Mutating a nanobody against a Thiocapsa HPt domain-containing protein

The target was an HPt domain-containing protein from Thiocapsa, possibly just one domain of it: MSVSNHISNKQIIDERVLQDIRDLMEADFPGLVERFIVDAGSLLDEIEDALAQDDAGRVHRAAHTLKASSASLGASALSECAKAFETMGRSGHLDGAADQFATAREQYRLVTELLEQRLRDAHPNIPSQD

The starting binder was a nanobody, numbered sequentially along its chain: QVQLQESGGGLVQAGGSLRLSCAASGRTIDDYDMGWYRQAPGKERELVATIIWADLTKYADSVRGRFTIARDNAKNTVYLQMNSLNPEDTAVYYCNALGLDDDTGVLKDYWGQGTQVTVSS

The two are predicted to dock like this:
């Protein structure tokens, strides 16, 4: 249970950190969340393409940004995935990147789902769908 | 462990300008959300400006349009340009960094020691 459980026991979102950034941003928080979702998705697409092109510099730069944005919202597990890509990109050693990317993409999906749920719960009168 | 050192404070006449600098060491500032807070005598510390990923910025209503936060990753420094200063801007200004602790995975705030800004009428 040690190493594998370590990964599975990490929080998708550190709620204390998320609450702190929510308190900081106040009315701007929903826009920040929406910006994160778009930008993090684009950064993952960039990392995927850079891996396909064996372009370690692009992996490094995109991963660095993803690490920072994820950490800001308390997405610690996603941020650690991005840190691993940042390290691989900086060293030029991309071995094992495909498995790491699958993990990062799953964490992005989970983070996005939780953040969107938080926005829906704050605004239950969202029209036209549900 | 990031360490933060503010500079550029001082005495300035109303209508004047100052530029605060926050030099970071130990870690690079591009690992952090960076910000400026201030505390006037008898008041709570309050947000002035923050800059987060992709250079997204947030300003207190009282300074919007007059103050600008910027980061310079090459110099490992964050700036606060303060224009059209008035006496109500008088405070100690603190630099803040928020980021992931490499050892624990917990997000932490780091603070500088502060720099005094005094605006005379």
């Amino acid at each position: 249970m040690s190493v594998s459980n370590h990964i599975s026991n990490k929080q998708i979102i550190d709620e204390r950190v998320l609450q702190d950034i929510r308190d900081l941003m106040e009315a701007d928080f929903p826009g920040l969340v929406e910006r994160f979702i778009v930008d993090a998705g684009s950064l993952l697409d960039e990392i995927e393409d850079a891996l396909a092109q064996d372009d370690a510099g692009r992996v490094h730069r995109a991963a660095h940004t993803l690490k920072a944005s994820s950490a800001s919202l308390g997405a610690s597990a996603l941020s650690e995935c991005a840190k691993a890509f940042e390290t691989m990109g900086r060293s030029g050693h991309l071995d094992g990147a495909a498995d790491q990317f699958a993990t990062a993409r799953e964490q992005y999906r989970l983070v996005t789902e939780l953040l969107e749920q938080r926005l829906r719960d704050a605004h239950p009168n969202i029209p036209s769908q549900d | 462990q990031v360490q933060l050192q503010e500079s550029g404070g001082g005495l300035v006449q109303a209508g004047g300008s100052l530029r605060l600098s926050c030099a970071a060491s130990g870690r690079t500032i591009d690992d952090y959300d960076m910000g400026w807070y201030r505390q006037a005598p008898g008041k709570e510390r309050e947000l002035v400006a923050t800059i987060i990923w992709a250079d997204l910025t947030k300003y207190a209503d009282s300074v919007r349009g007059r103050f600008t936060i910027a980061r310079d990753n090459a110099k490992n420094t964050v700036y606060l340009q303060m224009n059209s200063l008035n006496p109500e801007d008088t405070a100690v200004y603190y630099c803040n960094a928020l980021g992931l602790d490499d050892d624990t995975g917990v997000l932490k705030d780091y603070w500088g020691q502060g720099t005094q800004v005094t605006v005379s009428s």

The site was largely helical. The binder's Trp53 lay against the target's Leu32, Phe36, Ser69, Ser72 and Leu73, while charged binder residues paired with the target's Asp28, Lys67 and Lys83.

All structures and binding outcomes here were computed, not measured. Each variant was made from, and compared with, the best design so far, called the incumbent. Mutations always refer to the binder.

1. Tyr32Phe in CDR1 and Gly105Asn in CDR3 were together predicted to be highly beneficial. Position 32 had no steady target contact either way, but Asn105 hydrogen-bonded to the target's Glu80, which glycine had only grazed. The pose shifted, bringing Trp53 against the target's Arg35 and Asp39 and breaking Asp31's salt bridge to its Lys67. Neither mutation could be credited alone, and both entered the incumbent.

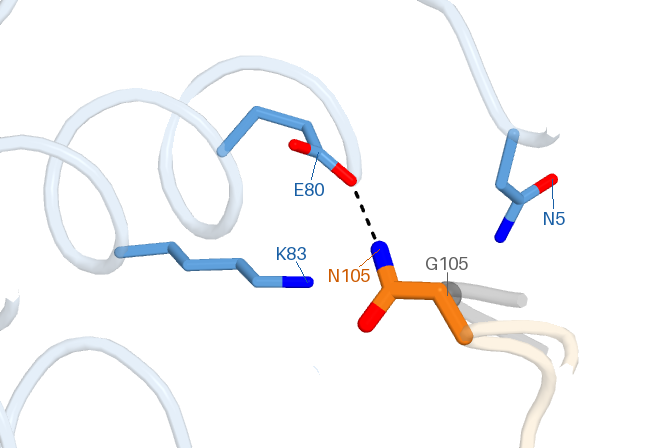
Gly105Asn near the target's Asn5, Glu80 and Lys83, with the old binder laid onto the new pose, the old side chain gray, the new one orange and target residues blue. Throughout, dashed lines are the polar contacts of just the one model drawn; the text goes by what most predictions agree on, which may be fewer bonds.

2. With Ile52Thr in CDR2 and Asp103Pro in CDR3, the binder was predicted to bind less tightly than the incumbent. Thr52 still touched the target's Met25 and Leu32, and neither residue at 103 made steady contact. The smaller, more polar threonine may have suited those greasy neighbors poorly.

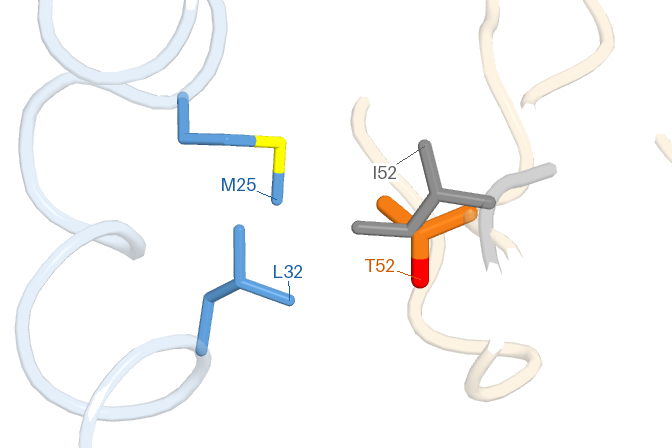
Ile52Thr with the target's Met25 and Leu32.

3. Ile52Thr alone rendered the binder far less potent in the prediction. This time its packing on the target's Met25 and Leu32 disappeared, suggesting that the position needed a larger hydrophobic side chain. The contacts did not reveal why adding Pro103 had softened the loss.

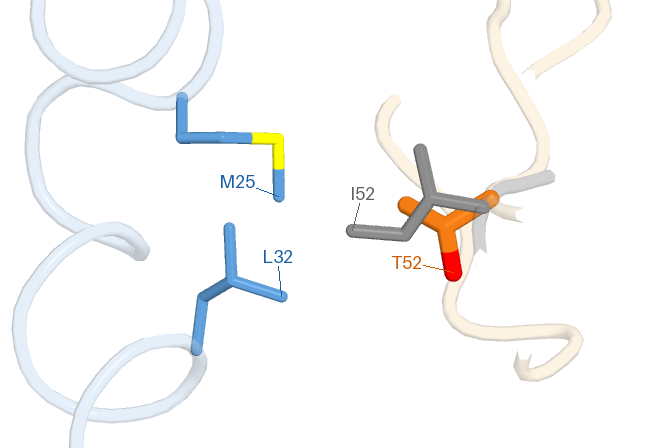
Ile52Thr beside the target's Met25 and Leu32.

4. For Asp31Glu in CDR1 with Lys58Asp in CDR2, computed binding strength shrank sharply, and the binder could not be placed reliably. Asp31 had hydrogen-bonded to the target's His64, and Lys58 had formed salt bridges with its Glu26 and Asp28. Putting a negative charge beside those acids was a plausible cause, though the mutations were not separated.

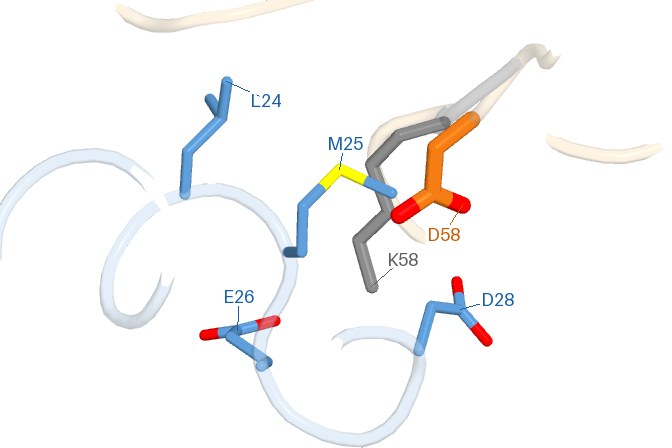
Lys58Asp near the target's Leu24, Met25, Glu26 and Asp28, with the variant laid onto the earlier design's pose.

5. Asp103Phe was predicted to be inconsequential. Neither side chain made lasting contact with the target, which probably explained why such a drastic chemical change mattered so little. The incumbent kept aspartate.

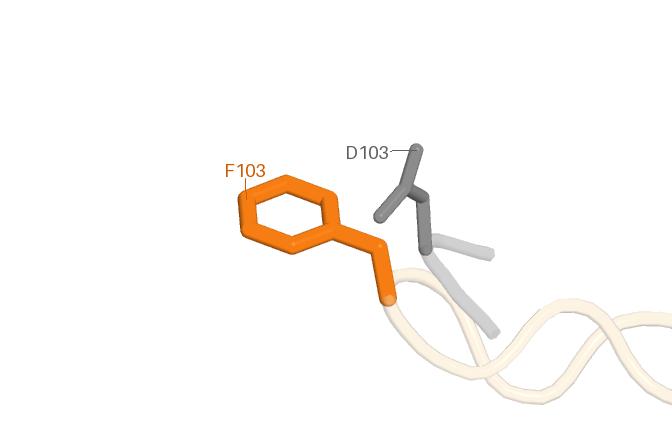
Asp103Phe, with no target residue close enough to be drawn.

6. The Asp33Asn variant, in CDR1, was expected to bind less tightly. Asparagine kept the hydrogen bond to the target's Ser72, while Trp53 traded the target's Arg35 and Asp39 for Ser72 and Leu73. A charged carboxylate may have been a better acceptor for the serine hydroxyl than a neutral amide.

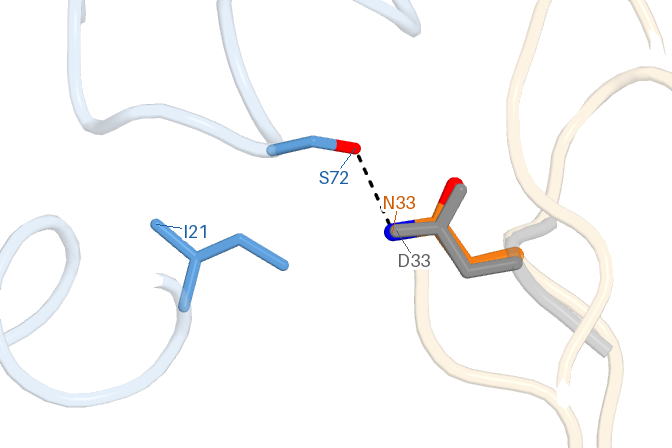
Asp33Asn with the target's Ile21 and Ser72.

7. Asp33Ser left the binder much less potent in the model, with no dependable pose. Serine gave up both the charge and the reach of aspartate, so it may have been unable to sustain the bond to the target's Ser72.

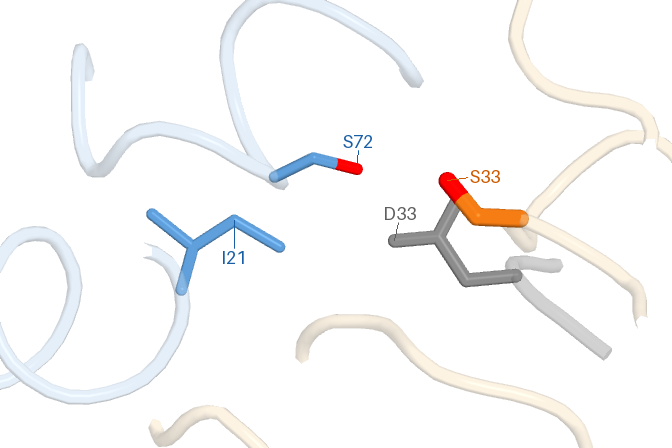
Asp33Ser with the target's Ile21 and Ser72.

8. For Asp30Asn in CDR1, predicted binding weakened. Aspartate had only brushed the target's His64 and Ala68, and asparagine brushed Ala68 alone. Such faint contacts did not explain the result.

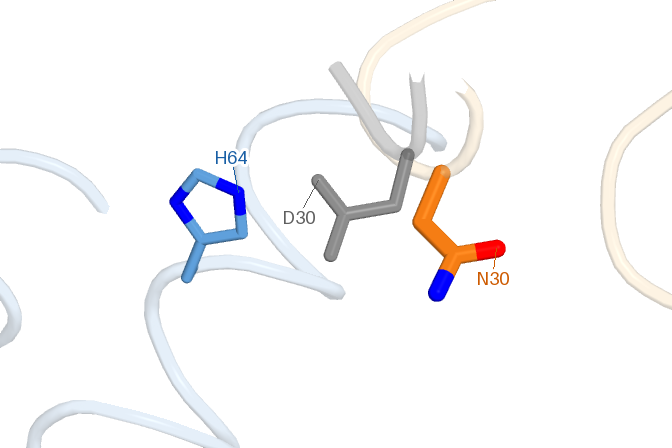
Asp30Asn near the target's His64.

9. Leu56Gly in CDR2 with Leu107Tyr in CDR3 was predicted to be strongly detrimental. Glycine gave up leucine's packing on the target's Leu32, and Lys58 lost its hydrogen bond to the target's Met25 backbone. Tyr107 stayed on the target's Val17 and Ala71 and added a bond to its Ser72 backbone. Lost packing or excess bulk could each have been responsible.

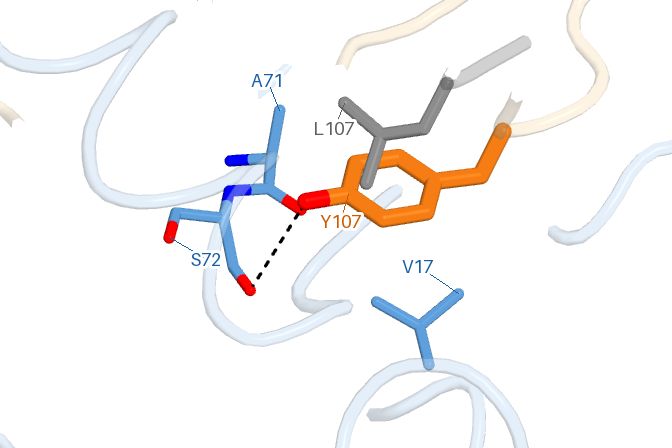
Leu107Tyr with the target's Val17, Ala71 and Ser72.

10. The Leu107Thr variant was modelled as binding more tightly and became the incumbent. Threonine retained the packing on the target's Val17 and Ala71, hydrogen-bonded to the Ala71 backbone, and used its own backbone to bond with the target's Arg16. Asp31 also regained its salt bridge to the target's Lys67. A compact side chain offering both a methyl and a hydroxyl seemed to suit this partly polar spot.

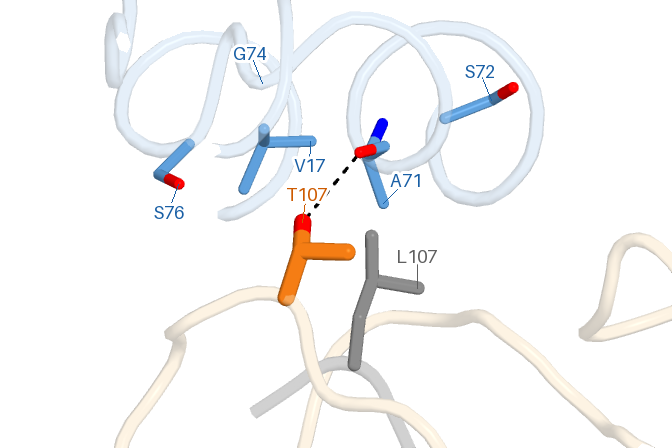
Leu107Thr among the target's Val17, Ala71, Ser72, Gly74 and Ser76.

11. Leu56Ile made the binder far less potent by prediction. Both isomers packed on the target's Arg35, but Trp53 lost a hydrogen bond to the target's Ser72, and Leu100 left its Ser79. Branching nearer the backbone may have disturbed the loop in this design, although the local contacts offered no explanation.

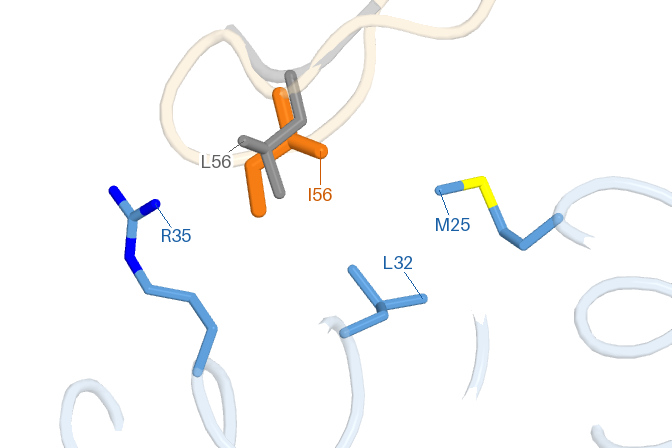
Leu56Ile with the target's Met25, Leu32 and Arg35.

12. For Lys58Tyr, computed binding strength fell. The ring packed on the target's Met25 and Asp28, but the salt bridges to Glu26 and Asp28 and the hydrogen bond to the Met25 backbone were gone. Packing apparently could not replace a positive charge at this acidic patch.

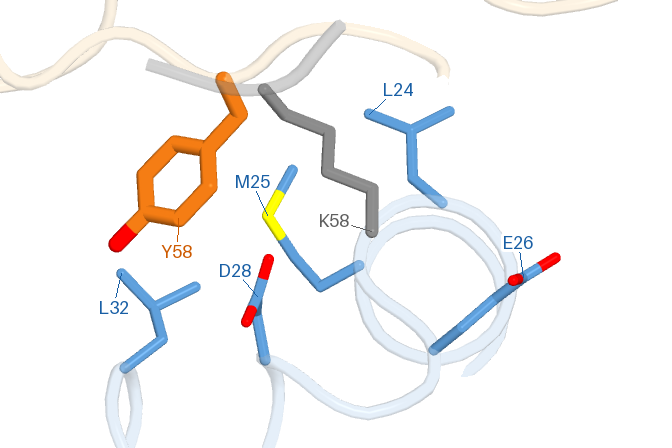
Lys58Tyr with the target's Leu24, Met25, Glu26, Asp28 and Leu32.

13. Leu56Tyr with Asn105Phe was predicted to be detrimental. Tyr56 left the target's Arg35 for Met25 and Leu32 and bonded to the Gly31 backbone. Phe105 lay against the target's Glu80 and Lys83 but could not form asparagine's hydrogen bonds to them. Losing those bonds may have hurt, though neither mutation was tested alone.

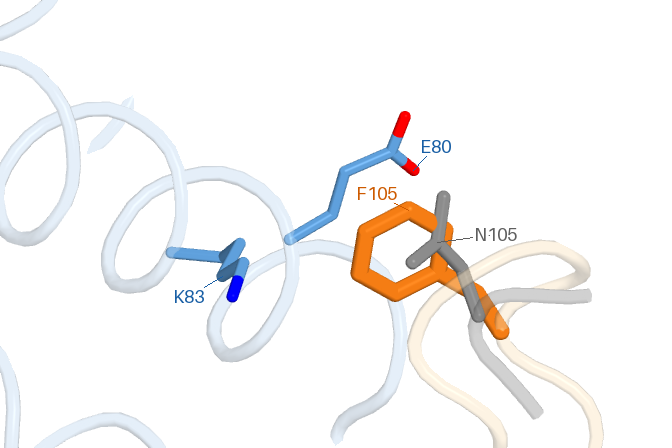
Asn105Phe with the target's Glu80 and Lys83.

14. The Ile52Leu variant was expected to bind more tightly and became the incumbent. Leucine kept the contact with the target's Leu32 but not Met25, while Trp53 gained the target's Leu73 and lost Arg35 and its bond to Ser72. Unlike threonine, leucine preserved hydrophobic bulk, and its shape may have let the neighboring tryptophan settle better.

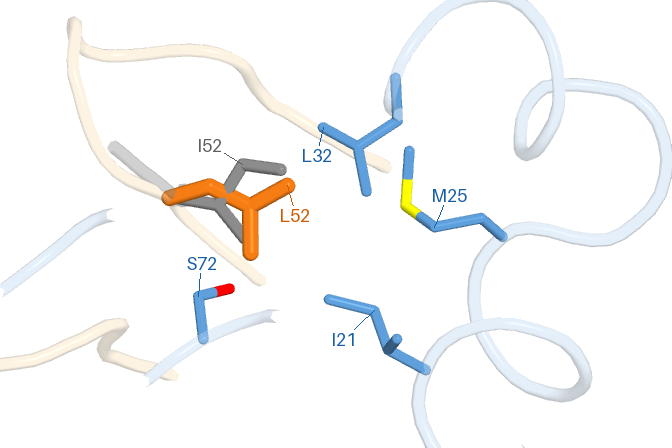
Ile52Leu among the target's Ile21, Met25, Leu32 and Ser72.

15. Leu56Ile with Thr107Leu left predicted potency about the same. Ile56 packed on the target's Leu32 as well as Arg35, while Leu107 lost threonine's hydrogen bonds to the target's Arg16 and Ala71. Earlier comparisons had disfavored both residues, so their effects seemed to depend on context, perhaps on Leu52. The incumbent stood.

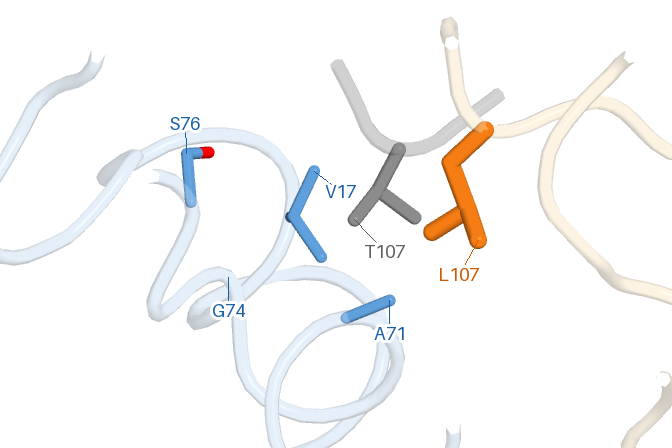
Thr107Leu with the target's Val17, Ala71, Gly74 and Ser76.

16. For Lys58Gly with Thr107Leu, modelled binding weakened. Glycine merely skimmed the target's Leu24 and Met25, forfeiting lysine's salt bridges. Leu107 again lacked threonine's hydrogen bonds and moved from the target's Val17 toward Gly74. The loss fitted a need for positive charge at 58, without isolating it.

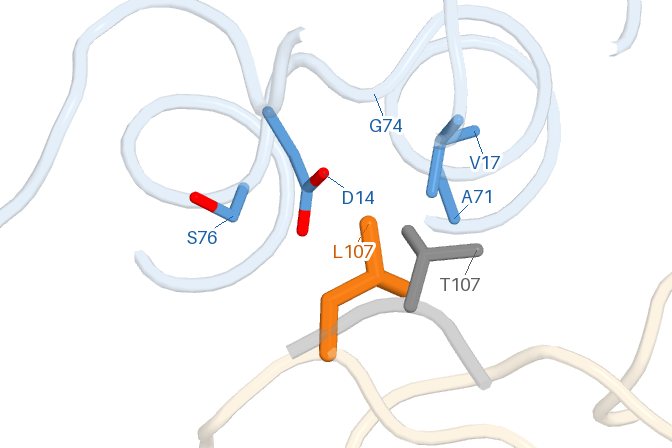
Thr107Leu with the target's Asp14, Val17, Ala71, Gly74 and Ser76.

The best design was variant 14, carrying Tyr32Phe, Ile52Leu, Gly105Asn and Leu107Thr. It had a confidently modelled interface and was predicted to bind far better than the starting nanobody: QVQLQESGGGLVQAGGSLRLSCAASGRTIDDFDMGWYRQAPGKERELVATILWADLTKYADSVRGRFTIARDNAKNTVYLQMNSLNPEDTAVYYCNALGLDDDTNVTKDYWGQGTQVTVSS

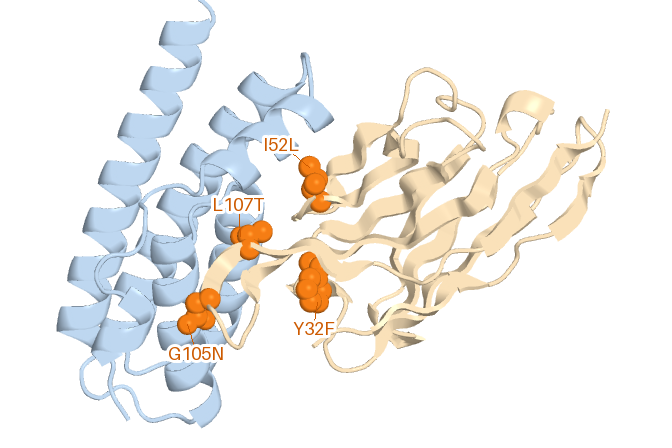
The whole final complex, with the target pale blue, the binder pale orange and side chains that differ from the start shown as orange spheres.

The predictions favored a hydrophobic center, with the binder's Leu52 against the target's Leu32 and Trp53, which was never varied, spanning Leu32, Phe36 and Leu73. Leucine was the safest choice at binder position 56, beside the target's Arg35.

Around that center they favored matched polar groups: Lys58 for the target's Glu26 and Asp28, Asp33 for its Ser72, Thr107 for its Arg16, Val17 and Ala71, and, less certainly, Asn105 for its Glu80 and Lys83. The binder's Asp30, Asp31 and Asp102 met the target's His64, Lys67 and Lys83, respectively.

The changes to avoid, by these predictions, were removing the charge at binder positions 30, 33 or 58 and placing a small polar residue at 52. A large ring at 103, away from the target, offered nothing.